Student: The starting design is an 82-residue minibinder against 3-oxoacyl-[acyl-carrier-protein] reductase.

Target sequence: MNVIRPTRLVAPHMQAQKSGAIVNISTAWAFEPSAMFPTSAVFRAGLAAFTKLFTDSYAASNVRMNNVLPGWIDSLPATEERRDAVPMKRYGKAEEIAATIAFLVSDGAGYITGQNIRVDGGLMRSI

Starting binder: ELRLNSRQFRREVEETRDAAGRYILRLRTRDAATGRPVSEVTITPPDANVESFKFLPDPNPLVYRARDDAGRERLVLILFLN

How does it sit?

Tutor: All structures and outcomes here are computed predictions, not laboratory measurements. The binder's sixth strand pairs with a target strand, making backbone hydrogen bonds to target A21, V23 and I25. Binder L75, L77, L79 and L81 rest against mostly nonpolar side chains, while the binder loop from I43 to D47 lies along target I101 to D107.

Student: If we swap in F9->Y, D47->S and N82->Q, does the binder hold on any differently?

Tutor: Yes, it is predicted to lose hold, so the starting design stays. Binder D47 touches target S106 and hydrogen-bonds to the backbone of D107; serine keeps neither contact. Binder E73 and R74 also lose hydrogen bonds, while Y9 and Q82 only graze the target. The lost bonds may explain the decline, but no mutation is isolated.

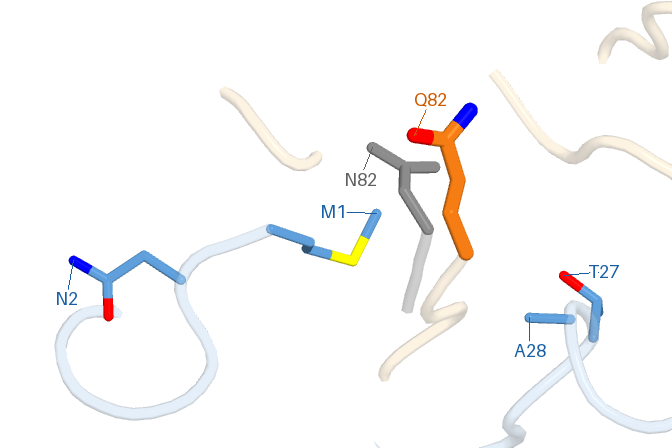
Binder N82->Q near target M1, N2, T27 and A28, with the old side chain gray, the new one orange and target residues blue. Each close-up shows one of several predicted models, with close polar atoms joined by dashes; the text follows the consensus of the predictions, so the two can differ.

Student: Were the binder to carry P46->L and Y64->V, how would it fare?

Tutor: Likely far worse, and both are dropped. Binder P46 sits in a loop against target A102, and Y64, in the fifth strand, brushes target V105. The variant has no reliable placement. Losing proline's rigidity or tyrosine's bulk could disturb the binder's shape.

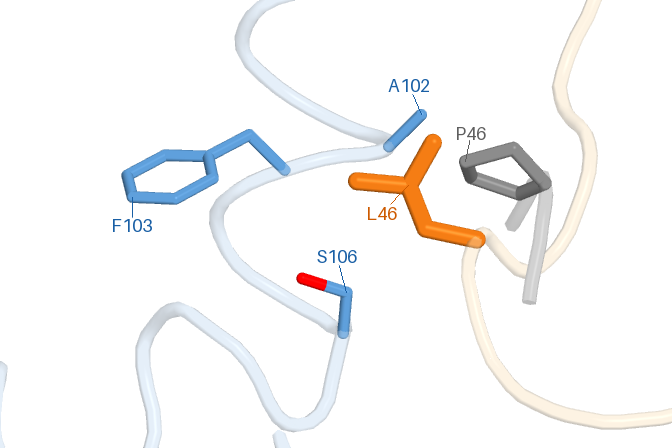
Binder P46->L near target A102, F103 and S106.

Student: Is the variant with S39->A and L77->P going to bind worse?

Tutor: Yes, far worse in the prediction, with no dependable pose, so it is set aside. Binder S39 only skims target S75, but L77 nestles against target P6, V10 and I22 and pairs with the backbone of A21 and V23. Proline lacks the amide hydrogen used in strand pairing, making it the likelier culprit.

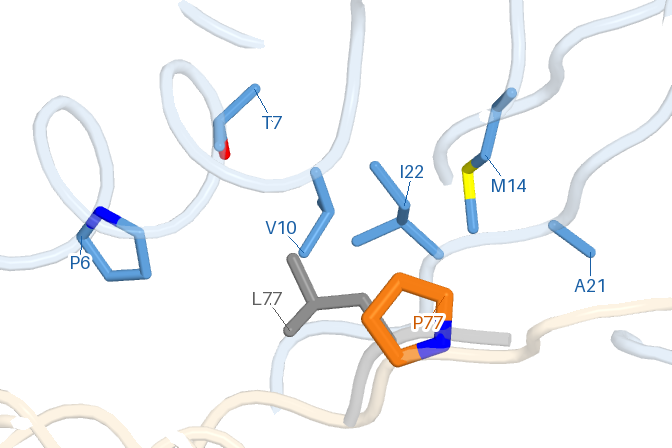
Binder L77->P among target P6, V10, A21 and I22.

Student: Is the P45->V variant a stronger or weaker binder than the running best?

Tutor: Stronger, as modelled, and it becomes the running best. Binder P45 touches target V105, whereas valine finds no lasting partner. The pose shifts: binder P46 reaches V105, and binder D47 gives up its contacts, including its closeness to the like-charged target D107. Removing proline may let the loop settle differently.

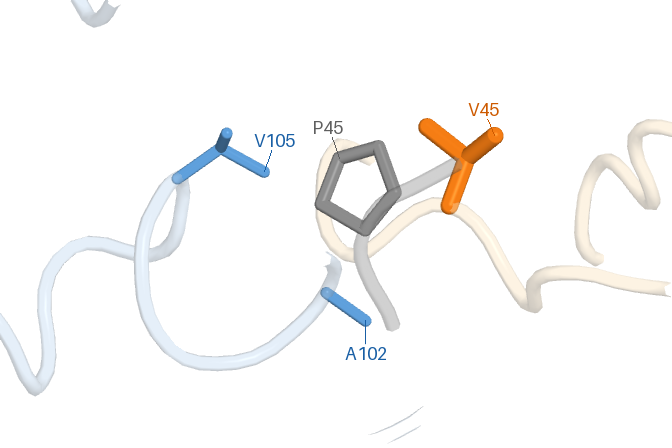
Binder P45->V near target A102 and V105.

Student: If we swap in E1->G and N60->Q, does the hold change?

Tutor: Yes, it is predicted to hold on better, and both carry forward. The binder's first residue loses its contact with target F37, and position 60, in the fifth strand, has no regular partner before or after. The contacts don't explain this gain.

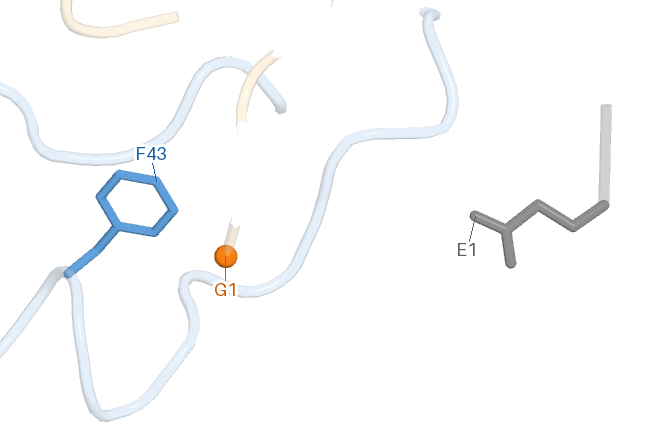
Binder E1->G near target F43, with the old binder laid onto the new pose.

Student: With N5->P and V45->A, how would it fare against the running best?

Tutor: Likely better, and both are kept. Binder loop position 5 makes no lasting contact either way. A45 settles against target V105 and S106 as binder P46 leaves them, and binder V41 gains target A94 and E95. The small alanine may let its loop fit closer, though P5 could contribute.

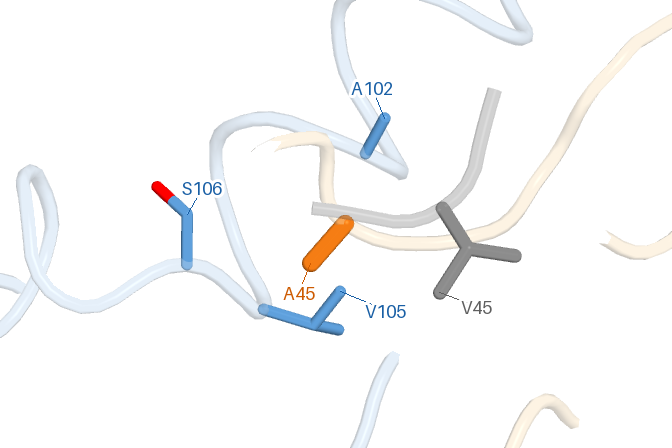
Binder V45->A near target A102, V105 and S106.

Student: Is the D68->H variant going to bind worse?

Tutor: Yes, it is expected to be far worse, so aspartate stays. Binder D68, in the fifth strand, lies near target D107. Removing that like-charge pairing sounds helpful, yet histidine leaves no trustworthy pose. Its bulkier ring may not fit.

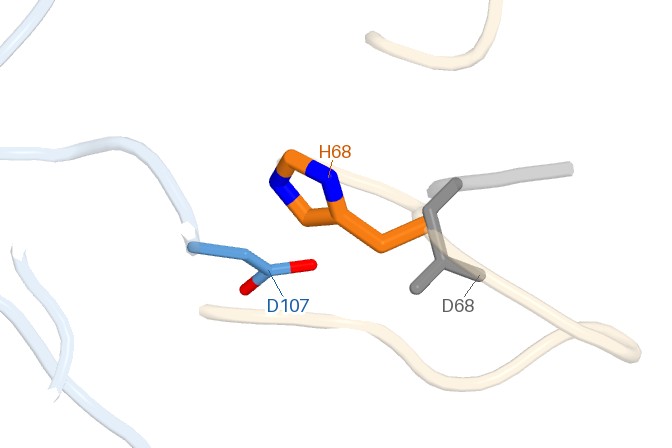
Binder D68->H beside target D107.

Student: Do R7->F and L75->Q make a stronger or weaker binder?

Tutor: Much weaker by prediction, with no settled placement, and neither is kept. Binder R7, in a loop, has no regular partner at this step. L75 leans on target M14 and pairs with the backbone of A21, and polar glutamine probably suits that greasy spot poorly.

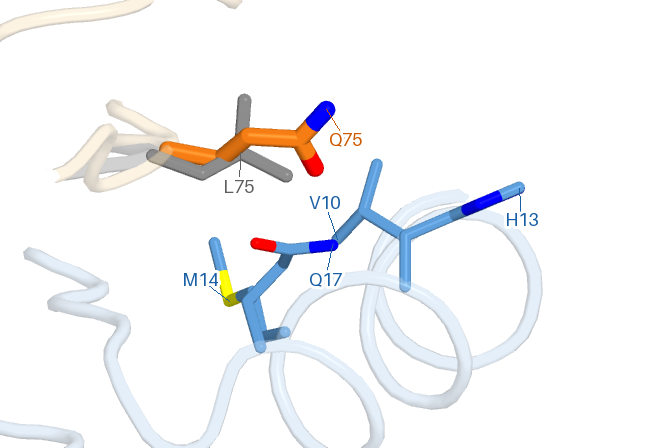
Binder L75->Q among target V10, H13, M14 and Q17.

Student: If we swap in R7->E and E73->D, does it hold on differently?

Tutor: Yes, its predicted hold falls sharply, and the running best stands. The first mutation reverses a charge, and the second shortens binder E73, which makes a backbone hydrogen bond to target S19. Aspartate favors strands less and might fray the sixth strand, but without a reliable pose that is conjecture.

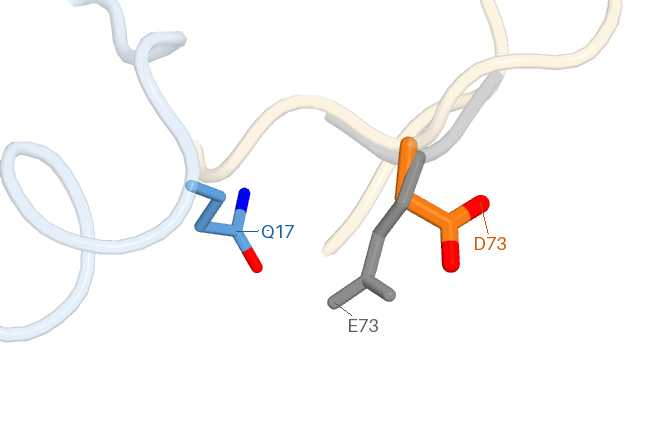
Binder E73->D near target Q17.

Student: Were the binder to carry L75->R alone, how would it fare?

Tutor: Likely far worse, with no convincing pose, so leucine stays. Arginine brings a charge to where leucine meets target M14. Together with the glutamine variant, this suggests the position needs a nonpolar side chain.

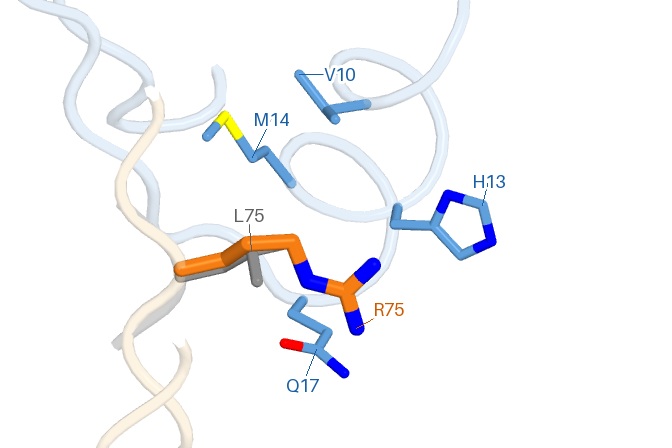
Binder L75->R among target V10, H13, M14 and Q17.

Student: Is the F9->M variant going to bind worse?

Tutor: No, about equally in the prediction, and it isn't adopted. Neither side chain at this first-strand position touches the target consistently, which may be why the nonpolar swap matters little.

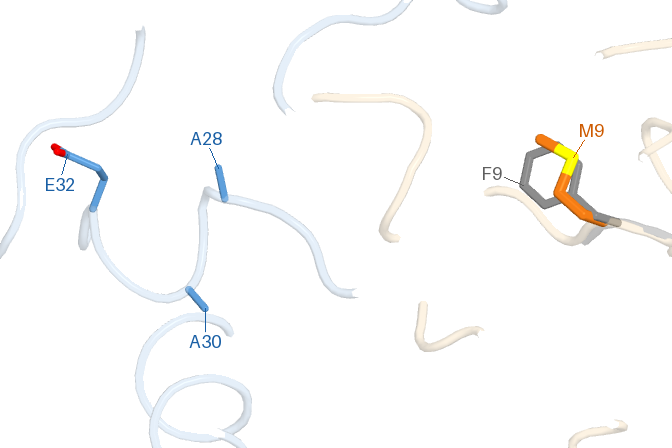
Binder F9->M near target A28, A30 and E32.

Student: Is the variant with R3->H, D68->N and L79->N stronger or weaker?

Tutor: Stronger, as computed, and all three carry forward. Binder position 3 has no lasting contact either way. N68 replaces a like-charge pairing with a hydrogen bond to target D107. Binder N79 keeps leucine's strand pairing and its packing against target V3 and N24, and adds hydrogen bonds to target T7 and N24. Both asparagines plausibly help by finding polar partners, but the credit can't be divided.

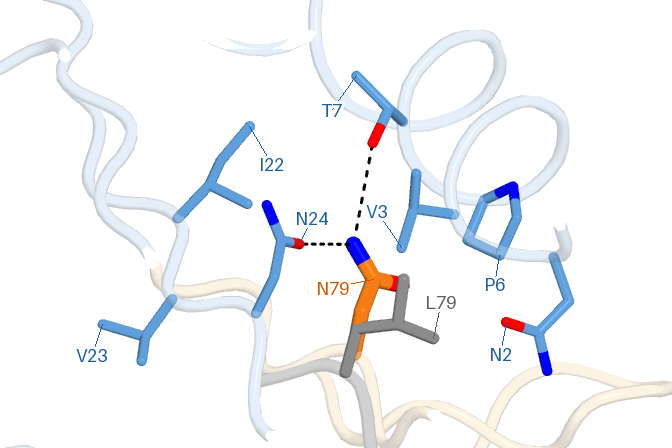
Binder L79->N among target V3, T7, V23 and N24.

Student: If we swap in N68->D and N79->Q, does the hold change?

Tutor: Not really; it is predicted to be about the same, so both asparagines stay. Binder D68 again sets its charge near target D107, losing the hydrogen bond. Binder Q79 keeps the bonds to target T7 and N24, adds one to the backbone of V3 and touches P6. The mutations may offset each other, or each may matter little.

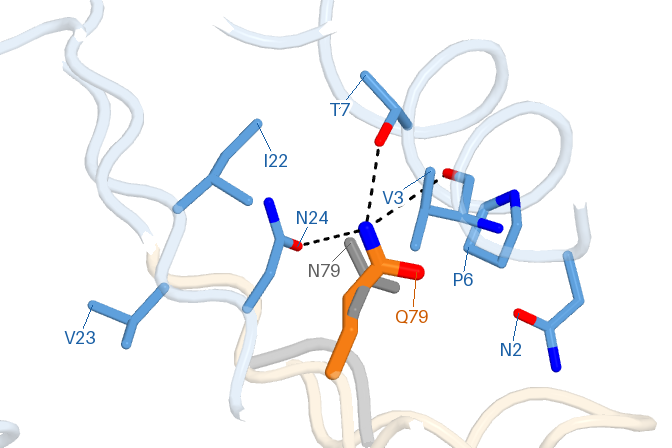
Binder N79->Q among target V3, P6, T7 and N24.

Student: How would a binder carrying R7->E and P61->T fare?

Tutor: Likely far worse, and both are discarded. In the running best, binder R7 now rests against target E32. Glutamate loses that contact, perhaps through repulsion. Binder position 61, in the fifth strand, touches target P6 either way, while binder V41 comes away from target A94, E95 and A98. Either mutation could be responsible.

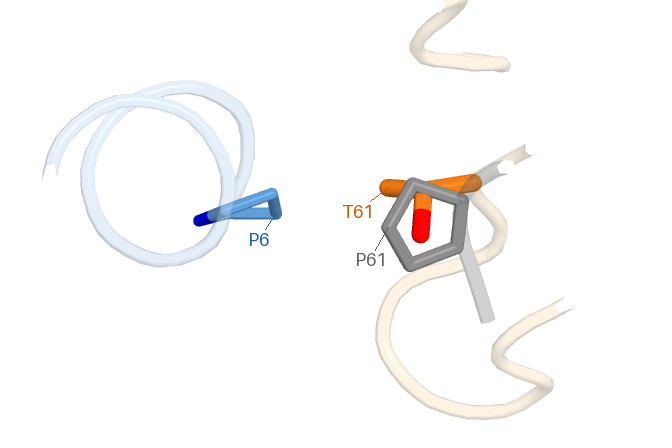
Binder P61->T beside target P6.

Student: Is the variant with R7->M, E40->D and V41->W going to bind worse?

Tutor: Yes, far worse as modelled, so none is kept. Binder M7 loses target E32, and position 40 only brushes the target before and after. In the third strand, binder V41 fits against target A94, E95 and A98, whereas tryptophan meets target I25 and I97. It may be too large for valine's place, though this step doesn't isolate it.

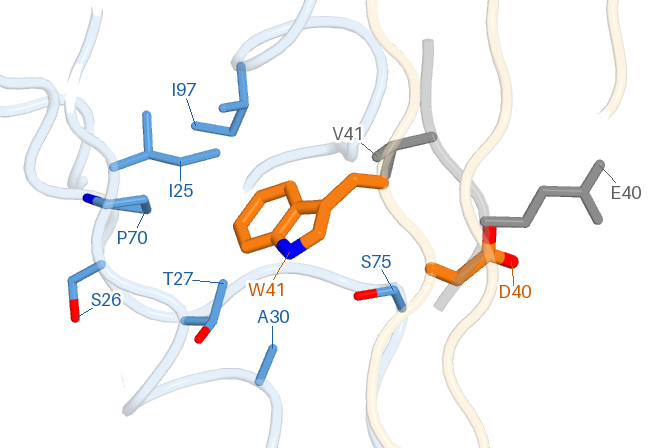
Binder V41->W and E40->D near target I25, S75 and I97, with the old binder laid onto the new pose.

Student: Do R11->Y, F80->A and L81->T make it stronger or weaker?

Tutor: Much weaker by prediction, with no reliable pose, so the running best stands. Binder R11, in the first strand, touches target T27, and binder F80 covers target I25. Binder L81 pairs with the target strand and reaches target V3, F43 and L47. Shrinking these two large nonpolar side chains probably removes important packing.

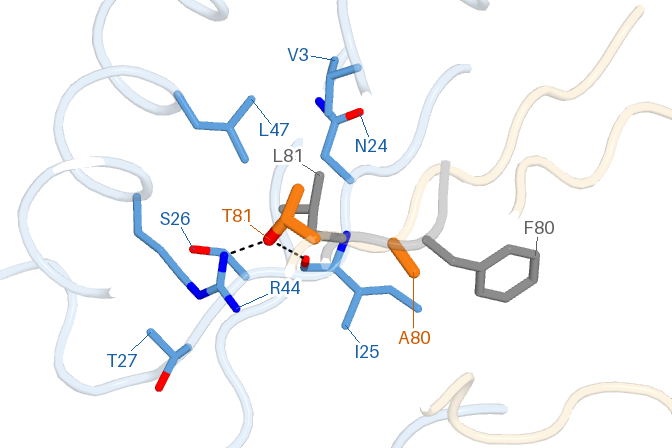
Binder L81->T and F80->A near target V3, I25, T27 and L47.

Student: Which design is best overall?

Tutor: The one carrying E1->G, R3->H, N5->P, P45->A, N60->Q, D68->N and L79->N. It is predicted to bind far better than the start, with a confidently modelled interface.

Final binder: GLHLPSRQFRREVEETRDAAGRYILRLRTRDAATGRPVSEVTITAPDANVESFKFLPDPQPLVYRARNDAGRERLVLINFLN

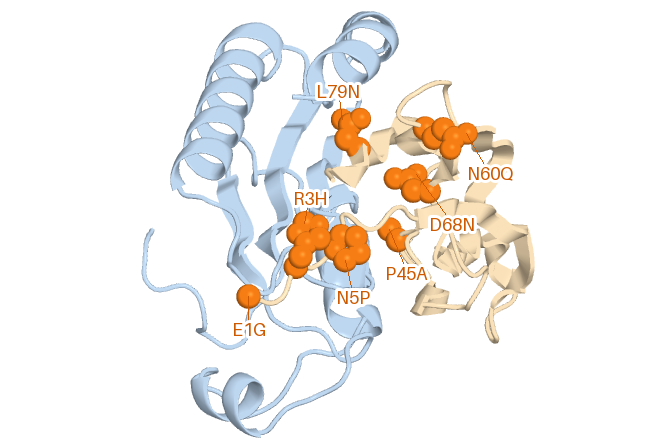
The whole final complex, with the target pale blue, the binder pale orange and side chains that differ from the start as orange spheres.

Student: What does this target want from a binder?

Tutor: The predictions favor a strand paired along target A21 to T27, with nonpolar side chains at binder 75, 77, 80 and 81. At binder 79, asparagine or glutamine can hydrogen-bond to target T7 and N24. Around that core, the favored design has a compact valine at 41, alanine at 45, and N68, R72 and R74 facing target D107.

They argue most directly against arginine at binder 75 and histidine at 68. From combined mutations, and so less surely, they also discourage proline in the pairing strand, glutamine at 75, bulk at 41, smaller side chains at 80 and 81, and replacing binder R7, P46 or D47.